# Side-chain edits in a nanobody directed at a YaeB-family methyltransferase

The target was a putative methyltransferase of the YaeB family from Pseudoramibacter alactolyticus.

Target sequence, which may be one domain of the protein: MTTITCQPIGIIRTAFTSRENTPRGVAAQNACGVIQMDPQYREAMADMHPGERYLVLFYFDRAKGFAQTVPIHGDGPMTGLFSTRAPNRPNPIGLTAITVESITDTQIAFRGADMMDGTPVLDIKPL

Starting nanobody, numbered sequentially along the chain: DVQLVESGGGLVQPGGSLRLSCAASESVLSKLNLAWYRQGPGEQRELVAVIIVSGRSNYADSVKGRFTISRDNAKNMVYLLMSNLRPEDTAVYYCNRLGEDPWGQGTQVTVSS

Predicted starting complex, target first:
């Protein structure tokens, strides 16, 4: 089995410092954040524009371990992990759709933030 | 590089209010994403409020409902209005471009009876 290594391309900046105070779902739609991109990817950002929507792939760097079933919404029926978005998983990759609000040099300001401050960004793809 | 200068800190009693100010060395503050951070004794620097270029803002849960970040483009200023202050709000407060160097000297806020 071959190990796959990813390098972060940027870091999430938000006011959310714990999972408990990080908005989810509809509450996250108005939450703002900034992706601070590594400057080496400045040219890769060149065609991103305000109003456009992107999928941000990020790593739950604080997640530890996983179970193959988890309770839905914390107290619901036990559900197979891959039918959930639980952060504790074999590869704790998250994804969130964002809307770009502005781009200033290497900073992408966006709405739709459901990530904690300091979360590593793995990739960005158009929605 | 834009230099950011914090001011307005001081000693207040619990329940009191302060307004911190962030000034820039250039008239470009309206075009920057900015955050207020704080660092208490023996603690790591933490982000407490963000304002992005569009004016949208977010707050750490520990300050939500008590602190308000705002931008005055005509005066080229960003403010942090702090209300109902608590002893745990005691810290040096910094205005910064979301973690980018350089950092200012900060402004001390001390909440004590």
């Amino acid at each position: 089995m071959t190990t796959i290594t990813c390098q972060p391309i940027g870091i999430i900046r938000t006011a959310f410092t714990s999972r408990e105070n990080t908005p989810r779902g509809v509450a996250a739609q108005n939450a703002c954040g900034v992706i601070q991109m590594d400057p080496q990817y400045r040219e890769a950002m060149a065609d991103m524009h305000p109003g456009e929507r992107y999928l941000v792939l990020f790593y739950f760097d604080r997640a530890k371990g996983f179970a193959q079933t988890v309770p839905i919404h914390g107290d619901g029926p036990m559900t197979g992990l891959f039918s959930t978005r639980a952060p504790n998983r074999p590869n704790p990759i998250g994804l969130t759709a964002i809307t770009v609000e502005s781009i200033t040099d290497t900073q992408i300001a966006f709405r739709g933030a459901d990530m904690m401050d300091g979360t590593p960004v793995l990739d960005i793809k158009p929605l | 590089d834009v230099q950011l200068v914090e001011s307005g800190g001081g000693l207040v009693q619990p329940g009191g209010s302060l307004r911190l100010s962030c000034a820039a060395s250039e008239s470009v503050l309206s075009k920057l994403n900015l955050a207020w951070y704080r660092q208490g004794p023996g603690e790591q620097r933490e982000l407490v409020a963000v304002i992005i270029v569009s004016g949208r803002s977010n707050y750490a849960d520990s300050v939500k409902g008590r602190f308000t970040i705002s931008r005055d483009n005509a005066k080229n200023m960003v403010y942090l209005l702090m209300s109902n202050l608590r002893p745990e709000d005691t810290a040096v407060y910094y205005c910064n471009r979301l973690g980018e160097d350089p950092w200012g000297q900060g402004t001390q806020v001390t909440v004590s009876s």

All structures were predicted by computation, and the outcomes are assessments of their modelled interfaces rather than measurements.

Round 1. The edit Ser54→Arg, in CDR2 of the binder, made the modelled interface deteriorate sharply relative to the starting design, the first incumbent. The serine had formed a hydrogen bond to Glu101, on a strand of the target. Arginine might have been expected to pair with that glutamate, but the variant could not be placed on the target with confidence. The site may have lacked room for so long a side chain, whatever its charge.

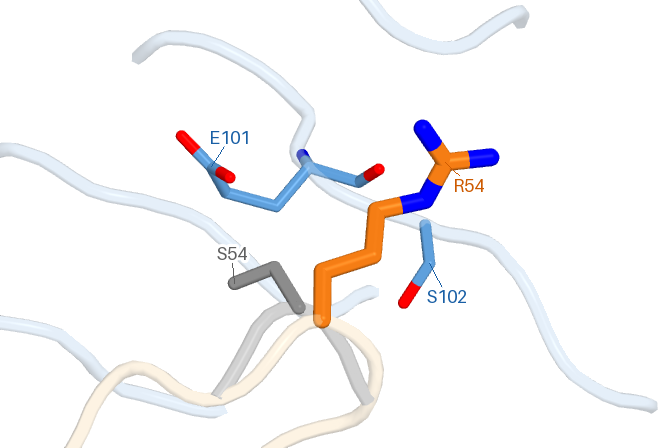
Binder edit Ser54→Arg beside target Glu101 and Ser102, with the old side chain in gray, the new one in orange and the target's residues in blue. These views use one predicted model apiece and draw its polar contacts as dashes; the discussion ignores those that don't recur across predictions.

Round 2. With Ser57→Leu, also in CDR2, the modelled interface deteriorated severely. Ser57 had only grazed the target's Cys32, yet no dependable complex was predicted once it was replaced. So marginal a contact did not explain the result, although an effect on the shape of the binder's loop was possible.

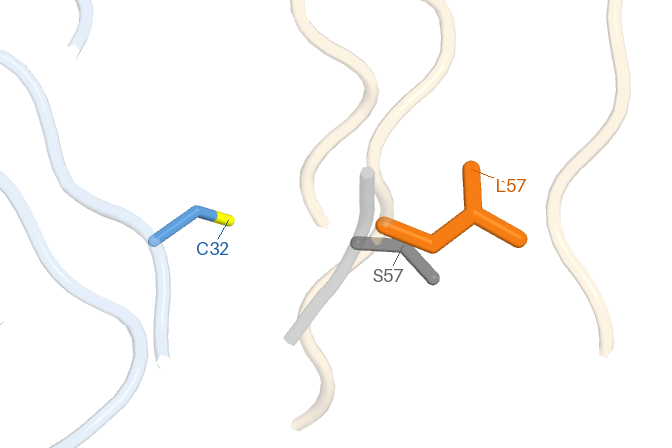
Binder edit Ser57→Leu, shown with target Cys32.

Round 3. Leu98→Ile, in CDR3, caused a large deterioration of the modelled interface. The leucine had rested against the target's strand residues Arg13 and Val34, and its backbone had made a hydrogen bond to Arg13. The isoleucine variant had no reliable placement. The two residues are equally large and similarly hydrophobic, so shape was the likelier cause: isoleucine branches next to the backbone, where it may have disturbed the loop's approach to the target.

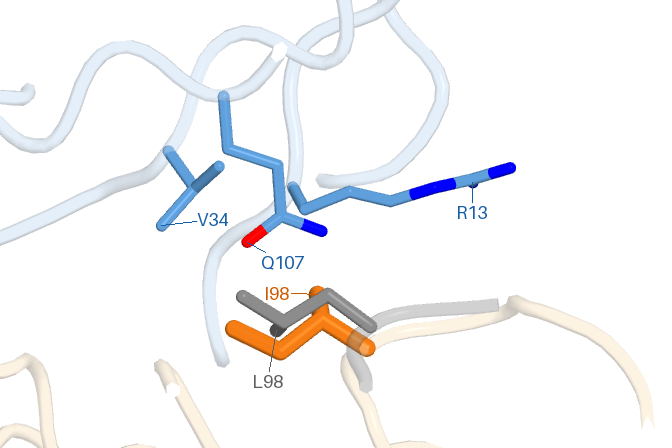
Binder edit Leu98→Ile among target Arg13, Val34 and Gln107.

Round 4. Ser54→Ile left the modelled interface far worse than that of the incumbent, with the nanobody's position on the target unresolved. Isoleucine has no side-chain group that could replace the serine's hydrogen bond to the target's Glu101, and it would set a bulky hydrocarbon beside a carboxylate. Taken with the arginine result, this suggested that the position was suited to a small hydrogen-bond donor.

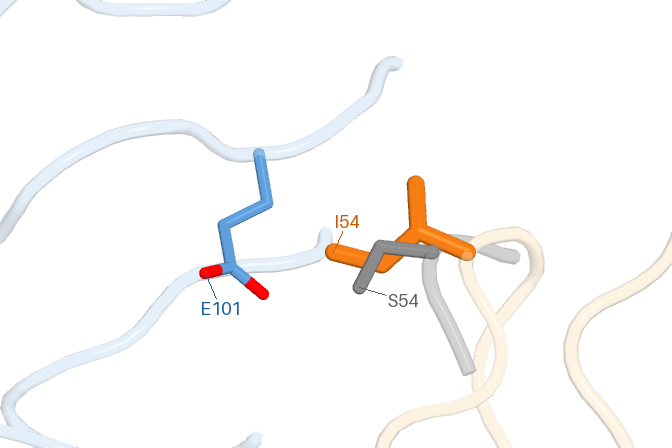
Binder edit Ser54→Ile next to target Glu101.

Round 5. Lys31→Ile and Asn33→Arg were made together in CDR1, and the modelled interface deteriorated greatly. Lys31 had only brushed the target's Thr104, whereas Asn33 had lain against Val34 and formed a hydrogen bond to Gln107. No trustworthy arrangement emerged for the variant. Crowding by the long arginine was a plausible cause, given the closer involvement of position 33, but the effects of the two edits could not be separated.

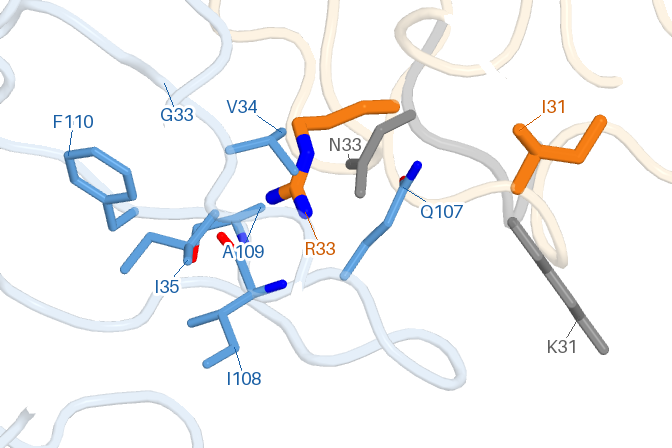
Binder edits Lys31→Ile and Asn33→Arg, laid onto the earlier design's pose, with nearby target residues including Val34, Gln107 and Ala109.

Round 6. A steep deterioration of the modelled interface followed Asn58→Gly in CDR2. The asparagine had packed against the target's Phe16 and Cys32 and made a hydrogen bond to the backbone of Cys32. Glycine has no side chain to offer and allows the main chain more freedom. Either property might have explained why the prediction no longer settled on a complex.

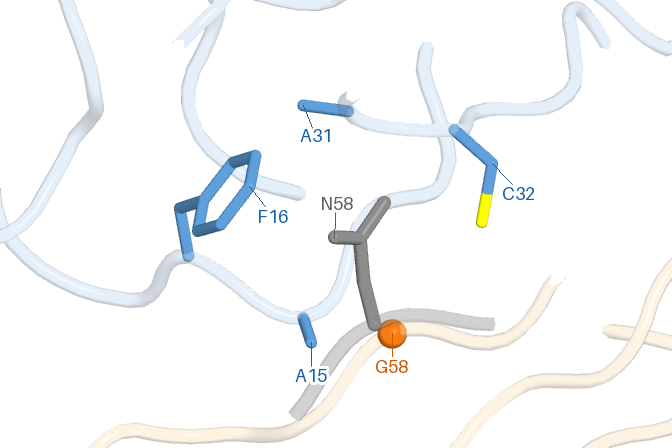
Binder edit Asn58→Gly near target Ala15, Phe16, Ala31 and Cys32.

Round 7. After Asn33→Tyr, made on its own, the modelled interface deteriorated drastically and the binder could not be reliably positioned. Tyrosine can form hydrogen bonds, but its hydroxyl lies at the far end of a rigid ring. It probably could not fit where the compact asparagine had met the target's Val34 and Gln107. A change at position 33 alone was therefore enough to disrupt the model, although this did not clear Lys31→Ile of a part in round 5.

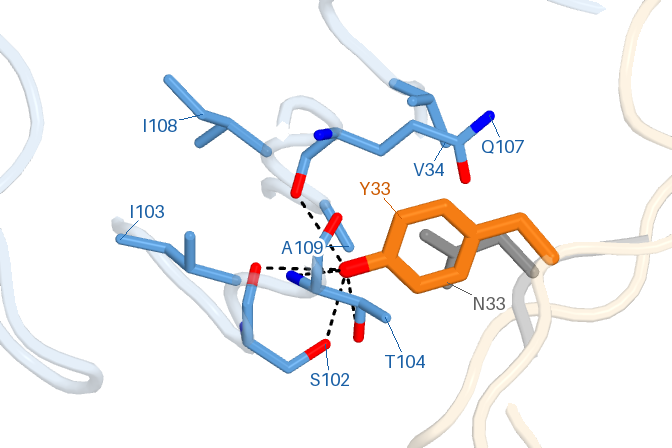
Binder edit Asn33→Tyr, with surrounding target residues including Val34, Thr104, Gln107 and Ala109.

Round 8. With Asn58→Ser the modelled interface improved, and the variant became the incumbent. Serine gave up the asparagine's packing against the target's Phe16 and Cys32 but kept a hydrogen bond to the Cys32 backbone. Set beside the glycine result, this suggested that the polar link mattered more than the packing. A shorter side chain may have made that link with less crowding at the edge of the target's strand.

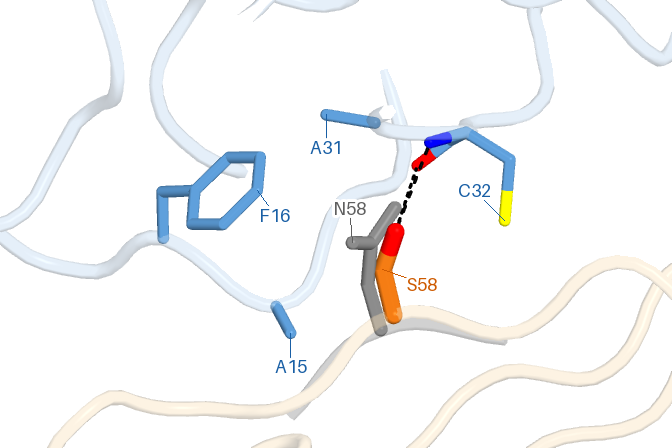
Binder edit Asn58→Ser near target Ala15, Phe16, Ala31 and Cys32.

Round 9. Arg56→Lys in CDR2, combined with Leu98→Gly in CDR3, made the modelled interface much worse than that of the new incumbent. There, Arg56 had packed against the target's Cys32, Glu101 and Arg111, with a salt bridge to Glu101 and a hydrogen bond to Asn30, although its charge lay close to the like charge of Arg111. Lysine preserved the positive charge, while glycine removed the side chain that had covered the target's Arg13 and Val34. The variant yielded no credible complex. Loss of the leucine was a reasonable suspect, but neither edit was tested alone.

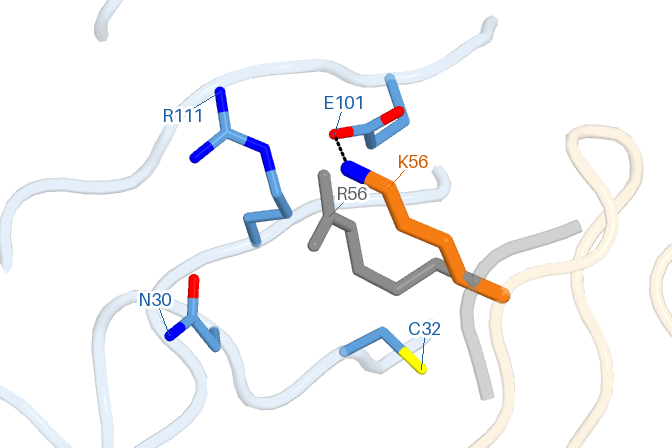
Binder edit Arg56→Lys among target Asn30, Cys32, Glu101 and Arg111.

Round 10. The modelled interface deteriorated heavily on Ile52→Val, in CDR2. The isoleucine had sat against Cys32, Glu101 and Ala109, which belong to separate strands of the target. Valine keeps the branching and the hydrophobic character and is only one carbon smaller, yet its variant had no well-defined placement. The full reach of isoleucine was apparently needed to fill this part of the surface.

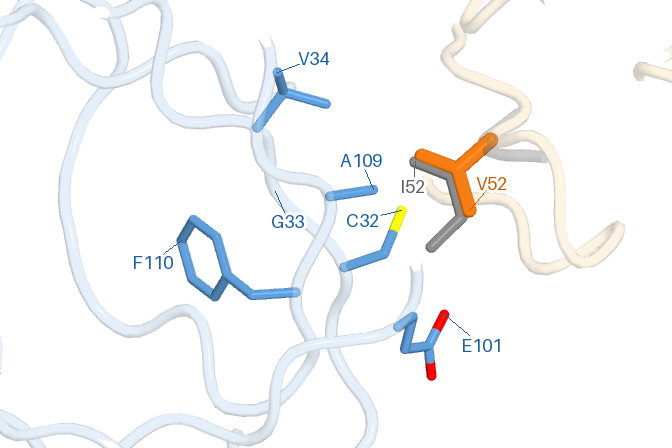
Binder edit Ile52→Val, with nearby target residues including Cys32, Val34, Glu101 and Ala109.

Round 11. Asn33→Asp and Ser54→Lys together produced a far poorer modelled interface. In the incumbent, Asn33 had touched the target's Val34 and made hydrogen bonds to Thr104 and Gln107, while Ser54 had bonded to Glu101. The position of the variant on the target was uncertain. Aspartate retains the size of asparagine but exchanges its hydrogen-bond donor for a negative charge, and lysine, like arginine before it, put a long cation in place of the serine. Either edit, or both, could have been responsible.

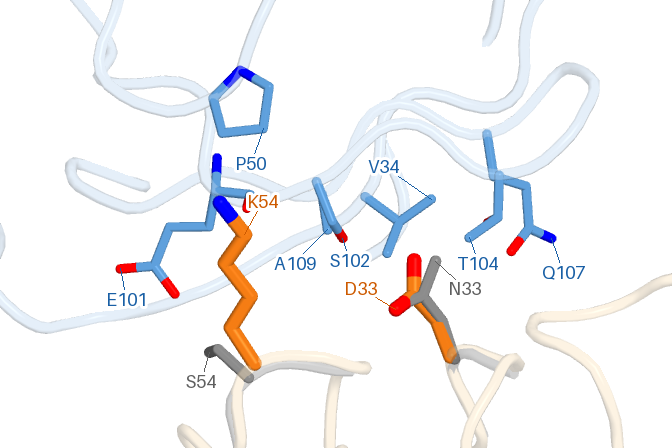
Binder edits Asn33→Asp and Ser54→Lys, laid onto the earlier design's pose, with target residues including Val34, Glu101, Thr104 and Gln107.

Round 12. Arg97→Lys, in CDR3, left the modelled interface essentially unchanged, and the edit was not carried forward. Arg97 had made a hydrogen bond to the target's Gln107 through its backbone, whereas Lys97 came only into faint contact with that residue. The arginine side chain thus seemed to contribute little that lysine could not, and the backbone bond was apparently dispensable in this setting.

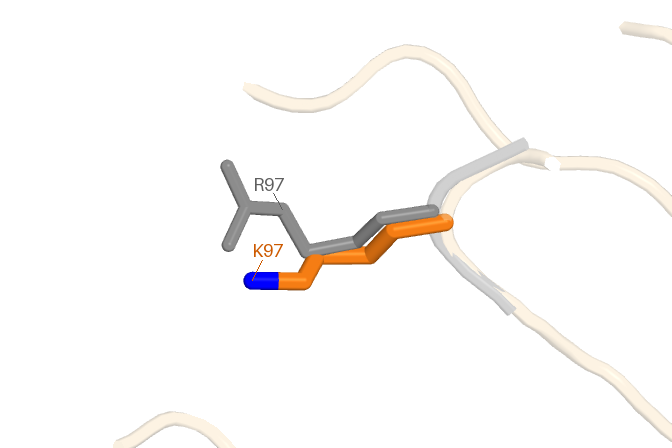
Binder edit Arg97→Lys, with no target residue close enough to be drawn.

Round 13. Ser58→Pro brought a severe deterioration of the modelled interface, and no convincing complex was obtained. Proline lacks the hydroxyl with which serine could bond to the backbone of the target's Cys32, and its ring also constrains the binder's main chain. The pattern at this position was consistent with a need for a short polar side chain, which asparagine and serine supplied and glycine and proline did not.

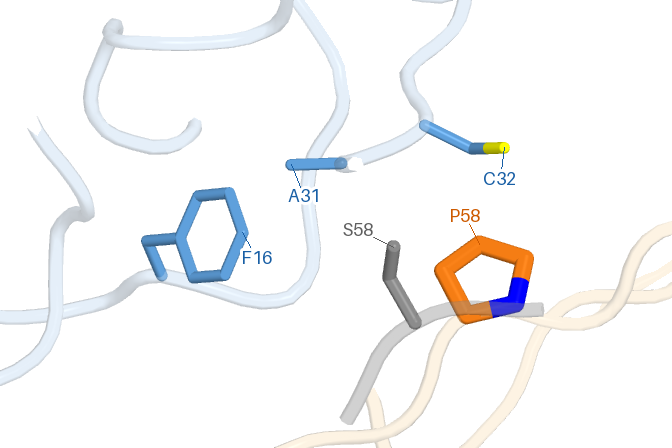
Binder edit Ser58→Pro beside target Phe16, Ala31 and Cys32.

Round 14. Val53→Ile and Arg56→Leu, both in CDR2, improved the modelled interface, and the pair was carried forward in a new incumbent. Val53 had scarcely reached the target's Ser102 and Thr104, whereas the longer isoleucine packed against Thr104. Leu56 maintained the arginine's packing on the target's Cys32, Glu101 and Arg111. It lost the salt bridge to Glu101 and the hydrogen bond to Asn30, but it also removed a positive charge from the vicinity of Arg111. The binder's Ser54, though unedited, now packed against Glu101 as well. Closer packing and relief of charge repulsion may together have outweighed the lost polar bonds, but the gain could not be assigned to either edit alone.

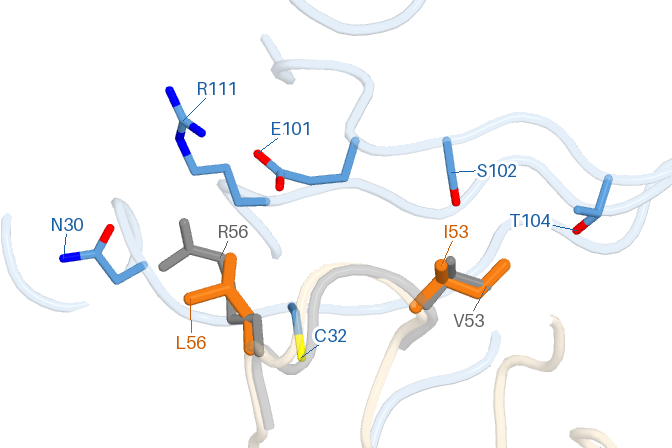
Binder edits Val53→Ile and Arg56→Leu, shown with target Asn30, Cys32, Glu101, Ser102, Thr104 and Arg111.

Round 15. When Ile53→Arg was paired with Leu98→Ala, the modelled interface deteriorated, though less drastically than in the earlier setbacks. Arg53 exchanged the isoleucine's packing on the target's Thr104 for a hydrogen bond to it, and lay against Ser102. Ala98 still touched the target's Arg13 and Val34, presumably over a smaller area than leucine, and the binder's Ser54 ceased to pack against Glu101. The new hydrogen bond apparently did not compensate for the lost packing, although the share of each edit remained unknown.

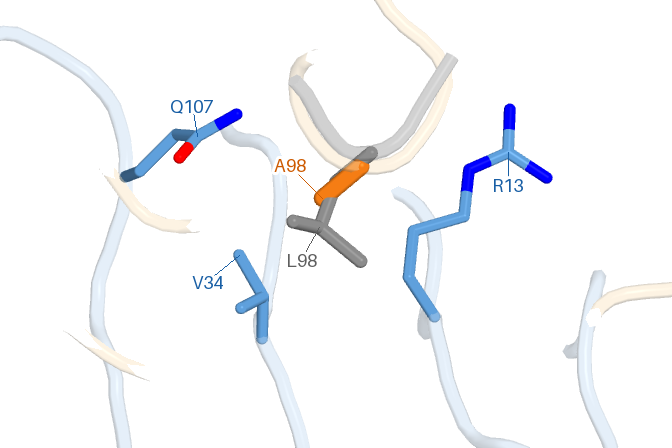
Binder edit Leu98→Ala among target Arg13, Val34 and Gln107.

Round 16. Ile52→Trp made the modelled interface deteriorate profoundly, leaving the binder without a dependable position. The broad indole ring was probably too large for the space that isoleucine had occupied against the target's Cys32, Glu101 and Ala109. Since the smaller valine had also fared badly, the site appeared to select for a particular size and shape, beyond hydrophobicity alone.

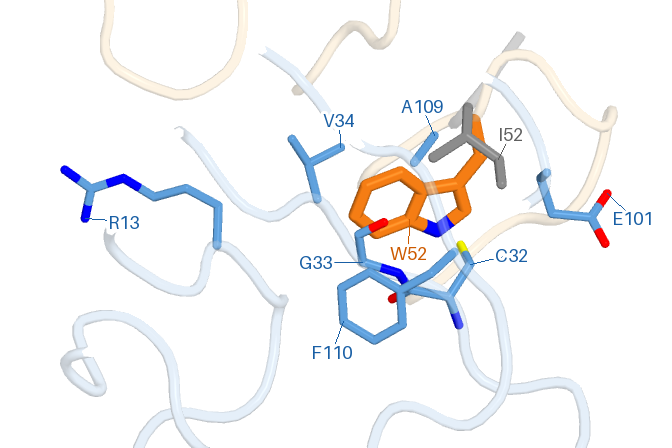
Binder edit Ile52→Trp, laid onto the earlier design's pose, with target residues including Cys32, Val34, Glu101 and Ala109.

Round 17. With Ser57→Tyr and Ser58→Arg, the modelled interface fell far below that of the incumbent. Ser57 had been in slight contact with the target's Cys32, and Ser58 had made a hydrogen bond to its backbone. Replacing both with large residues left the complex unresolved. The result agreed with the earlier intolerance of leucine at position 57 and the apparent preference for a short polar residue at position 58, without isolating either effect.

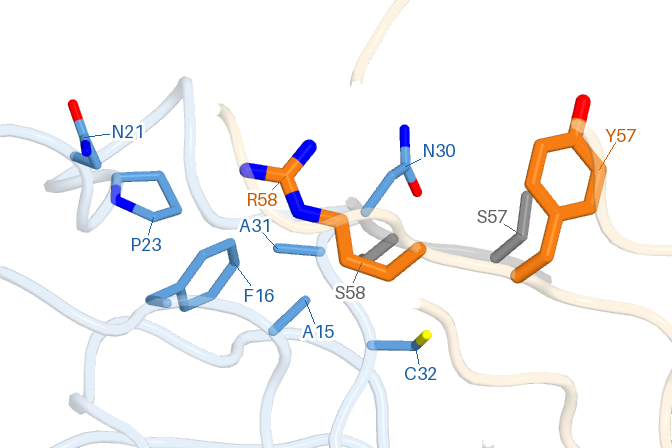
Binder edits Ser57→Tyr and Ser58→Arg, with nearby target residues including Phe16, Asn30, Ala31 and Cys32.

The best design overall was the incumbent from round 14, which carried Val53→Ile, Arg56→Leu and Asn58→Ser. Its modelled interface was greatly improved over that of the starting design, although it was predicted with only moderate confidence.

Final nanobody sequence: DVQLVESGGGLVQPGGSLRLSCAASESVLSKLNLAWYRQGPGEQRELVAVIIISGLSSYADSVKGRFTISRDNAKNMVYLLMSNLRPEDTAVYYCNRLGEDPWGQGTQVTVSS

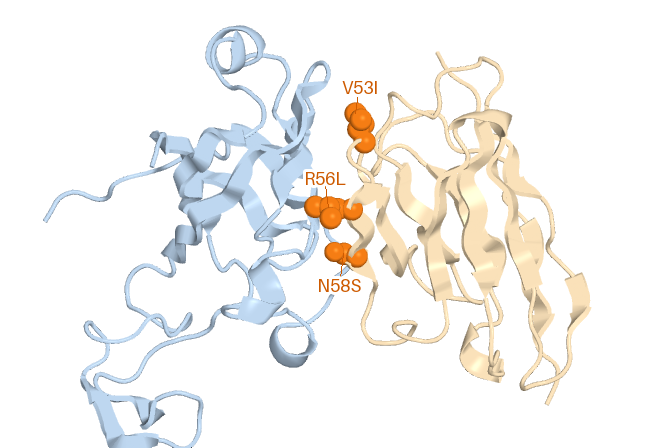
The whole final complex, with the target in pale blue, the binder in pale orange and the side chains that differ from the start as orange spheres.

Taken together, the predictions favored a binder that met the target's strands with compact, closely fitted side chains, chiefly from CDR2. They favored isoleucine at binder position 52, against the target's Cys32, Glu101 and Ala109, and leucine at 98, against Arg13 and Val34. Isoleucine at 53 and leucine at 56, supported only as a pair, extended the packing to the target's Thr104 and left an uncharged residue beside Arg111. Short polar residues were preferred for the hydrogen bonds: Asn33 to the target's Gln107, Ser54 to Glu101 and Ser58 to the backbone of Cys32. Serine was also best retained at binder position 57, while 97 accepted lysine as well as arginine. The remaining contacts went untested, namely those of the binder's Glu100 with Gln107 and of its framework residues Leu47, Ala60 and Asp61 with the target's Thr14, Ala15 and Asn21.

The predictions weighed against bulky replacements at binder positions 33, 52, 54 and 57, against glycine or proline at 58, and against placing a long cation at 54 simply because the target offered a glutamate. Even the seemingly conservative Ile52→Val and Leu98→Ile were strongly disfavored, so at these hydrophobic positions the modelled interface appeared to depend on the exact shape of the side chain.